Side-chain replacements in a minibinder against a Sutterellaceae helix-turn-helix regulator

The binder covers a surface made of three parts of its target, a helix-turn-helix transcriptional regulator from Sutterellaceae: the extended N-terminal tail, the helix that follows it, and a nearby turn leading into another helix. The binder has 65 residues, arranged as two helices joined by a loop.

Target sequence: MLTQVQLTHPLEMLKQRADRIIEVRFKEKNLKLTDIAQELGVSVRYLSEAYKHAGTTALKALMQHRLQRANVMLREGHCRGMSIKEISSMTGFACLSHFSRAFKEEYGLTPTEARTEEILV

Starting binder sequence: SREEERRRLLRLLAQLRRQVAEFARTAEEHAGESGGMSPRHIRLMFEEFARQLEAIQREFREVDQ

Predicted structure:
Amino acid sequence: MLTQVQLTHPLEMLKQRADRIIEVRFKEKNLKLTDIAQELGVSVRYLSEAYKHAGTTALKALMQHRLQRANVMLREGHCRGMSIKEISSMTGFACLSHFSRAFKEEYGLTPTEARTEEILV
Amino acid sequence: SREEERRRLLRLLAQLRRQVAEFARTAEEHAGESGGMSPRHIRLMFEEFARQLEAIQREFREVDQ
């Protein structure tokens, strides 16, 4: 099967590498933008430029990833025994109240509502 | 068509050249900055540029088949 070549902008390449660090390290409650930049070998300013090129920020990408992972866990059957607080902690949130507010802002439902809603699969 | 694909590939080559030049300017701008741009980051970017060039070369060969 023939696939047409597509070029990736250098800032997009940097963001892709940063996103992979987020995928691996999102559970670390103290993960900072400076830690991601240091692992990549770039300045925080350059890393910020990469996310700005994509119309977002590194911290927003981290938050969204954490919330996405929490949403999956809330809806998985084998995670039903875990409290909302446990899921919040396992996805990198230091504070349950912050987790609950951010989750509702992102999904329109509280974590408890997302878990008890019959999933429309 | 073959001719449309060749023009597309030539435009991609021009775009790749611009991206390399842009990256070089970025590297110069960050050279004096704390945290800067590491040799490892520069090497990985050059490896990606090389991979993209190789992909364009492969498509040129496929257009000729």
């Amino acid at each position: 099967m023939l696939t047409q070549v597509q070029l990736t902008h250098p800032l997009e390449m940097l963001k892709q590498r940063a996103d992979r660090i987020i995928e691996v390290r999102f559970k670390e409650k103290n993960l900072k933008l400076t830690d991601i930049a240091q692992e990549l070998g770039v300045s925080v300013r350059y890393l910020s430029e990469a996310y700005k090129h994509a119309g977002t920020t590194a911290l927003k990408a981290l938050m969204q990833h954490r919330l996405q992972r929490a949403n999956v866990m809330l809806r998985e059957g084998h995670c039903r025994g875990m409290s909302i607080k446990e899921i919040s902690s396992m996805t990198g949130f230091a504070c349950l109240s912050h987790f609950s507010r951010a989750f509702k802002e992102e999904y329109g439902l509280t974590p408890t509502e997302a878990r008890t809603e019959e999933i429309l699969v | 068509s073959r001719e449309e694909e060749r023009r597309r590939l030539l435009r991609l080559l021009a775009q790749l050249r611009r991206q390399v030049a842009e990256f070089a300017r970025t590297a110069e701008e960050h050279a004096g900055e704390s945290g800067g741009m590491s040799p490892r980051h520069i090497r990985l970017m050059f490896e990606e540029f090389a991979r993209q060039l190789e992909a364009i070369q492969r498509e040129f060969r496929e257009v000729d088949q």

All structures and outcomes described here are computed predictions, and none has been checked by experiment. Each trial makes a replacement in the template, the best design up to that point, and is compared with it.

1. Arg8Glu ranks about level with the starting design, which remains the template. In the binder's first helix, arginine lies against target Gln4, whereas glutamate meets Thr3. Binder Leu9 and Leu12 gain contacts with the tail, while binder Glu59 loses its contact with target Gln4 and its hydrogen bond to the Val5 backbone. These shifts may offset each other, and a positive charge seems unnecessary here.

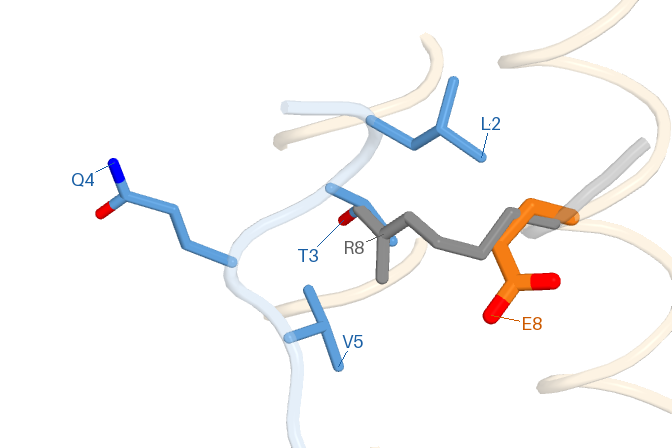
Arg8Glu, with the old side chain in gray, the new one in orange, and target Leu2, Thr3, Gln4 and Val5 in blue. These views use one predicted model apiece and draw its polar contacts as dashes; the text counts only contacts that most of the models share.

2. Ser38Asn leaves predicted affinity essentially unchanged and is not kept. This loop serine hydrogen-bonds to the backbone of target Gly41 through both its backbone and its side chain. Asparagine gives up the side-chain bond but stays against Gly41 with the backbone pairing intact, suggesting that the hydroxyl is dispensable.

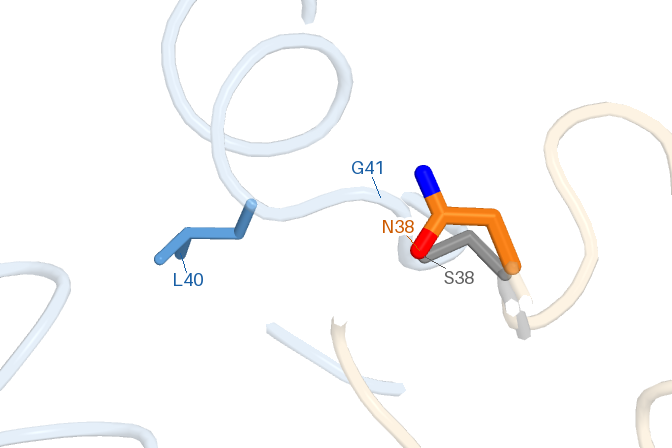
Ser38Asn beside target Leu40 and Gly41.

3. Glu5His scores about the same as the template, so glutamate stays. Near the start of the first helix, glutamate only grazes target Gln4, while histidine rests on Leu2. Binder Arg8 and Leu12 also pick up interactions with target Val5. Added contacts alone evidently do not ensure a better rank.

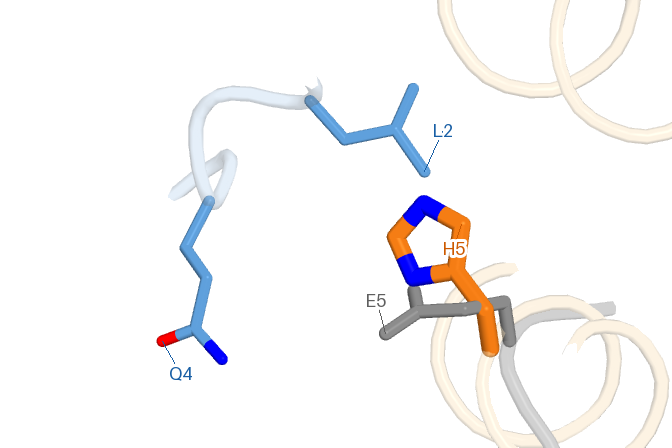
Glu5His with target Leu2 and Gln4.

4. Arg8Leu is predicted to diminish binding and is dropped. Arginine contacts target Gln4, but the leucine variant cannot be placed reliably, so its contacts are unknown. Since glutamate is tolerated here, the position may prefer a polar side chain of either charge to a hydrophobic one.

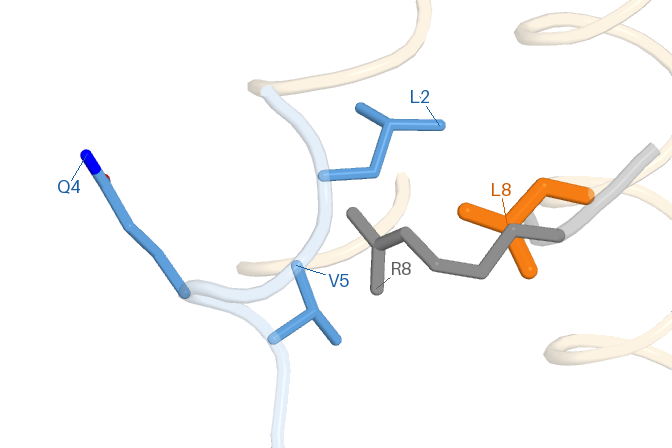
Arg8Leu with target Leu2, Gln4 and Val5.

5. Glu59Ala ranks higher and becomes the template. In the second helix, glutamate lies against target Gln4 and Val5 and hydrogen-bonds to the Val5 backbone; alanine merely brushes Thr3 and Val5. Binder Arg8 now bonds to that backbone and binder Leu12 settles against Val5, although binder Glu33 loses its packing with target Ser43. A small, helix-favoring residue may let the tail sit better against the first helix, without the cost of partly burying a charge.

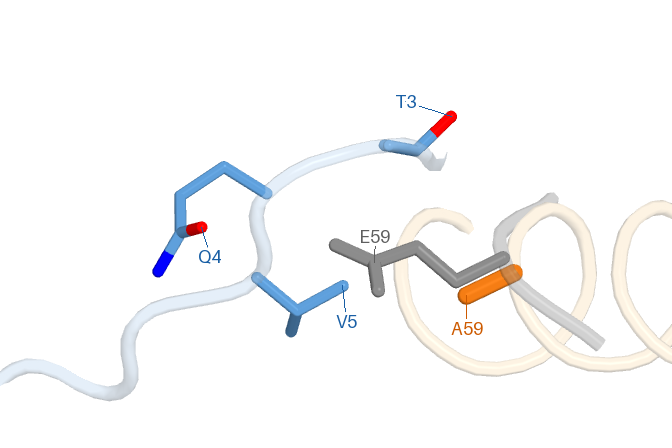
Glu59Ala near target Thr3, Gln4 and Val5.

6. Val63Asp scores far below the new template and is discarded. Valine, near the binder's C terminus, has no consistent partner in the template. Aspartate touches target Met1 and hydrogen-bonds to the backbone of Met1 and Leu2, while binder Arg8 and Ala59 also gain contacts at this tip of the tail. These gains do not explain the large drop.

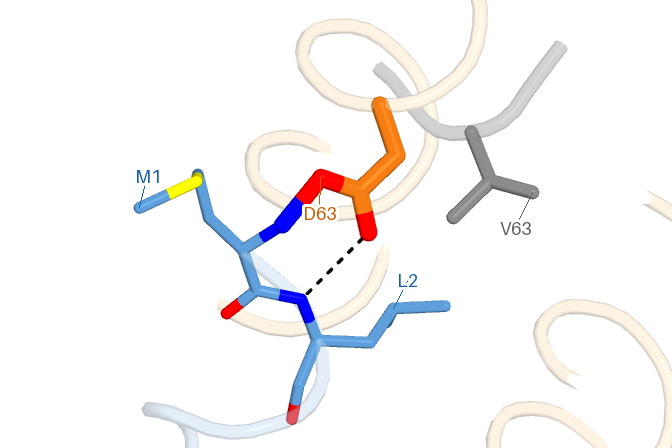
Val63Asp with target Met1 and Leu2.

7. Phe49Pro is predicted to destabilize the complex severely, so phenylalanine is retained. Its ring covers target Pro10 and Met13, a hydrophobic patch on the helix after the tail. The variant yields no dependable structure. Proline removes the ring and lacks the backbone NH needed in mid-helix, so both lost packing and a distorted second helix are plausible causes.

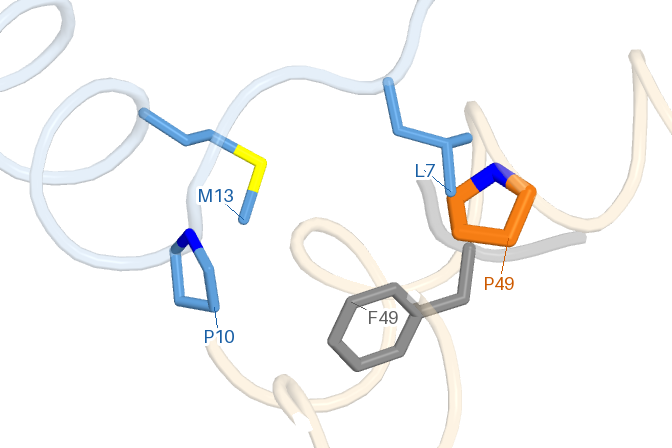
Phe49Pro with target Leu7, Pro10 and Met13.

8. Gln52Ser ranks much lower, and the template stands. From the second helix, glutamine lies along target Leu7 and hydrogen-bonds to the Thr8 backbone. Serine makes only glancing contact with Leu7. Although polar, it is probably too short to reach the backbone where the tail enters the helix.

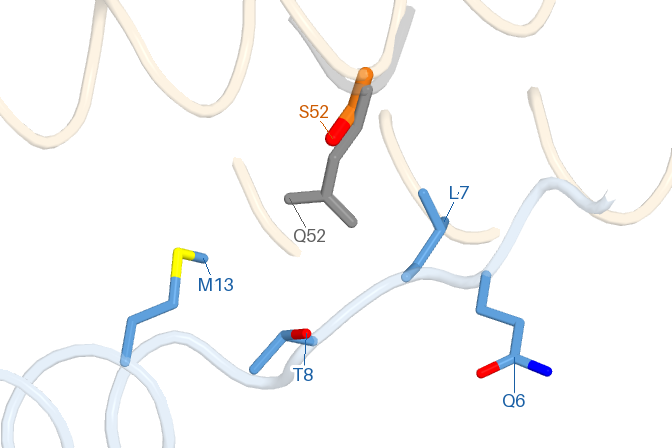
Gln52Ser among target Gln6, Leu7, Thr8 and Met13.

9. With Ile56Phe, predicted affinity is far lower, and the replacement is rejected. Isoleucine, a helical turn beyond binder Gln52, lightly touches target Val5 and Leu7. The variant's binding arrangement is uncertain, but a rigid aromatic ring may crowd the tail or the binder's own helices.

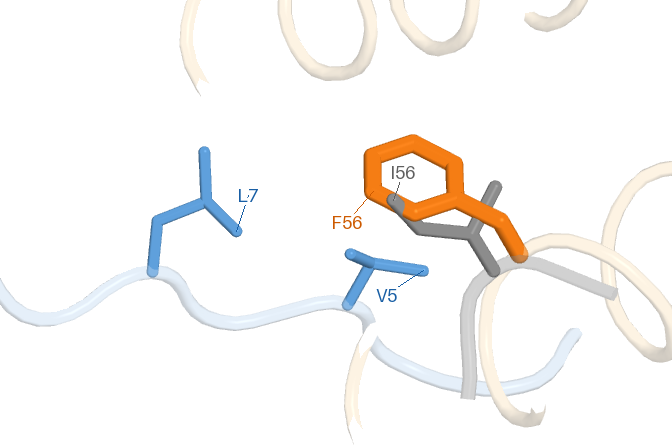
Ile56Phe with target Val5 and Leu7.

10. Ala55Phe scores below the template and is set aside. Both side chains meet target Val5 from the second helix, so the extra bulk brings no new partner. The contacts give no clear reason for the decline.

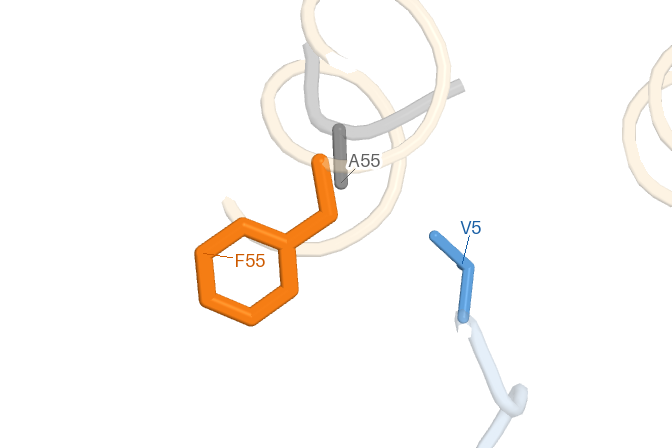
Ala55Phe next to target Val5.

11. Gln19Lys is predicted to diminish binding sharply, so glutamine remains. It sits in the first helix against target Pro10, whereas the lysine variant has no trustworthy placement. A neutral amide may suit this nonpolar ring better than a charged group that needs to stay hydrated.

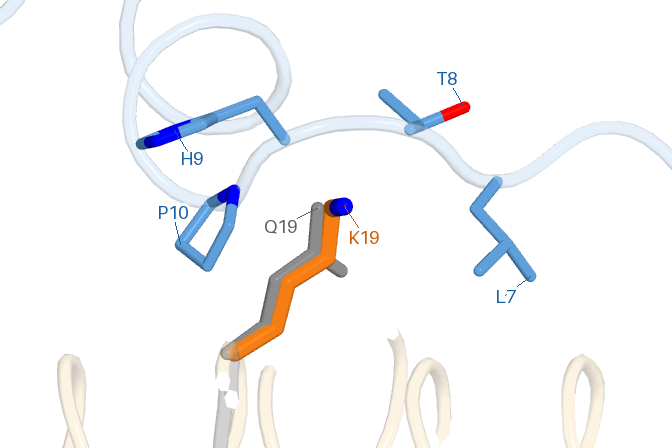
Gln19Lys with target Leu7, Thr8, His9 and Pro10.

12. Gln52Leu ranks far lower and is not carried forward. Leucine preserves the contact with target Leu7, but its side chain cannot hydrogen-bond to the Thr8 backbone, and binder Phe23 loses touch with target Pro10. Serine and leucine both forfeit the Thr8 bond, which suggests that this position needs glutamine's reach and polar tip together.

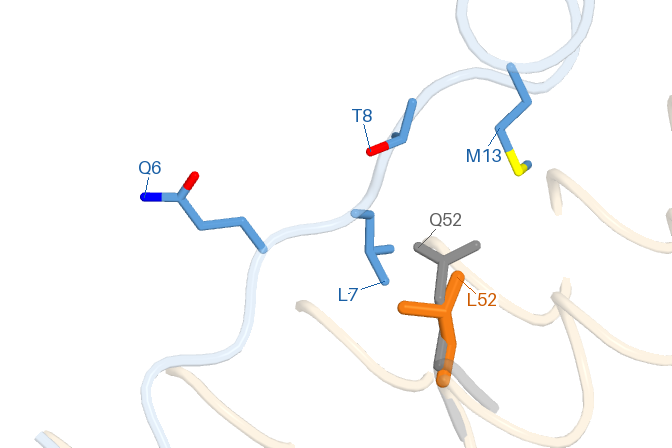
Gln52Leu among target Gln6, Leu7, Thr8 and Met13.

13. Met45Gln is predicted to stabilize the complex and joins Glu59Ala in the template. Methionine in the second helix contacts target Pro10 and Met13, while glutamine keeps only Pro10. Binder His41 also loses its packing against target Tyr46. These losses do not account for the gain, though a polar residue of similar length might suit a partly exposed site.

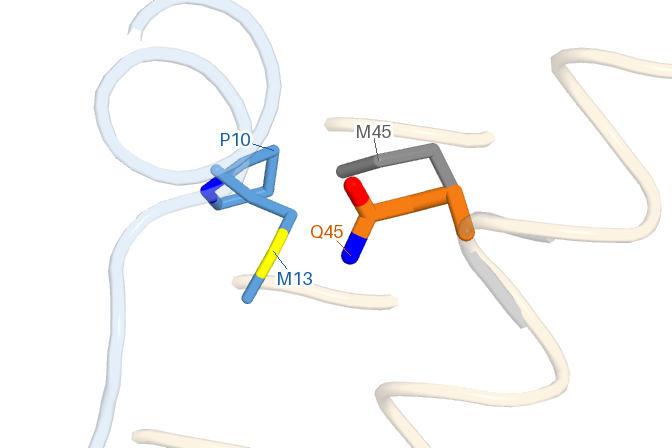
Met45Gln beside target Pro10 and Met13.

14. Thr26Leu is predicted to boost binding and is added to the template. Threonine in the first helix touches target Tyr46; leucine reaches Leu11 as well, spanning two target helices. Better hydrophobic packing is a likely reason, although other contacts shift too. Binder Glu29 gains a salt bridge with target Arg45 while approaching the like-charged Glu49. At the tail, binder Glu5 now meets target Leu2, and binder Glu5 and Arg8 lose hydrogen bonds.

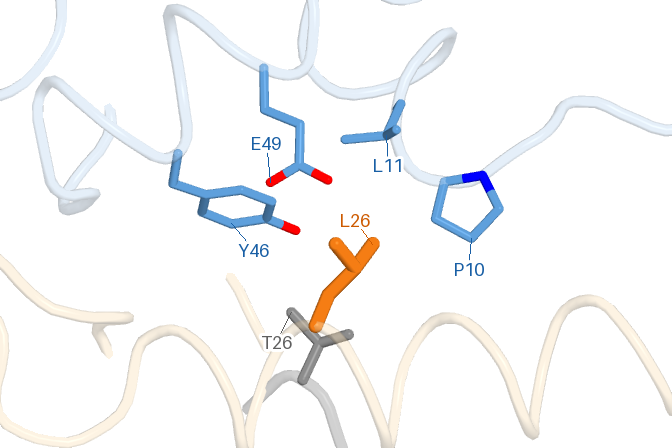
Thr26Leu with target Pro10, Leu11, Tyr46 and Glu49.

15. Leu44Trp ranks lower, leaving the template as it is. Leucine, early in the second helix, skims target Met13 and Arg17, and tryptophan presses against both. Binder Arg40 gains a hydrogen bond to the backbone of target Glu39, but binder His41 loses its bond to target Tyr46. The large ring may gain its contacts by displacing useful neighbors.

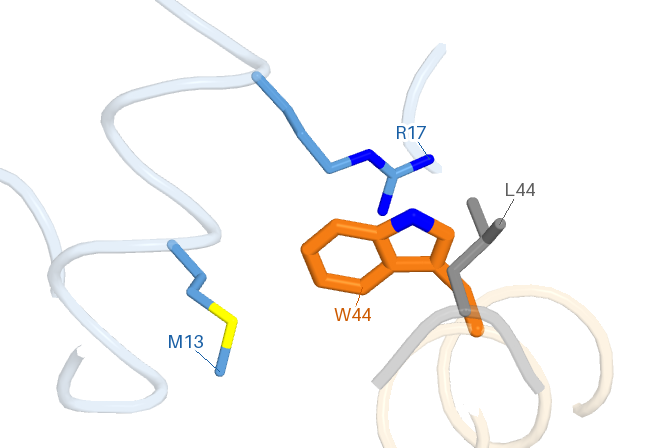
Leu44Trp beside target Met13 and Arg17.

16. Phe23Tyr scores on a par with the template and is not adopted. Either ring rests on target Pro10 from the first helix, and the added hydroxyl finds no hydrogen-bond partner on the target. The shared aromatic ring appears to do the work.

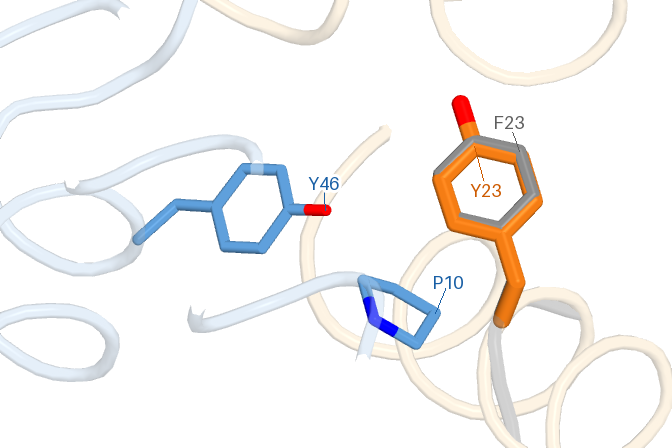
Phe23Tyr with target Pro10 and Tyr46.

The best design overall is Thr26Leu+Met45Gln+Glu59Ala. It ranks far higher than the starting design, and its interface is predicted with confidence.

Final binder sequence: SREEERRRLLRLLAQLRRQVAEFARLAEEHAGESGGMSPRHIRLQFEEFARQLEAIQRAFREVDQ

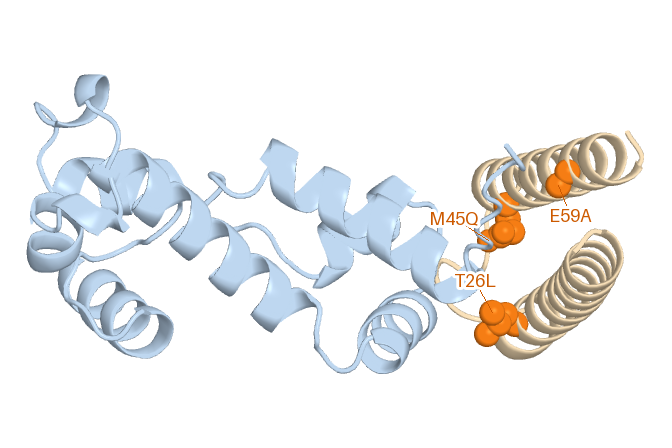
The final complex, with the target in pale blue, the binder in pale orange, and the side chains that differ from the start as orange spheres.

The predictions favor a binder that surrounds target Pro10 with uncharged side chains: Phe49, an aromatic ring at position 23, and glutamines at 19 and 45. Nearby, leucine is preferred to threonine at binder position 26, where it spans target Leu11 and Tyr46. The binder's loop holds the target's turn through backbone hydrogen bonds, from binder Gly36 to target Ser43 and from binder Ser38 to target Gly41. Binder Glu29 and Glu33 pair with target Arg45, and binder His41 bonds to target Arg17 and Tyr46, though no trial replaces these three.

Along the tail, the predictions favor glutamine at binder position 52 to reach the backbone of target Thr8, with alanines at 55 and 59 and isoleucine at 56. In the binder, they argue against bulky aromatics at 44, 55 and 56, proline at 49, serine or leucine at 52, lysine at 19, aspartate at 63 and leucine at 8.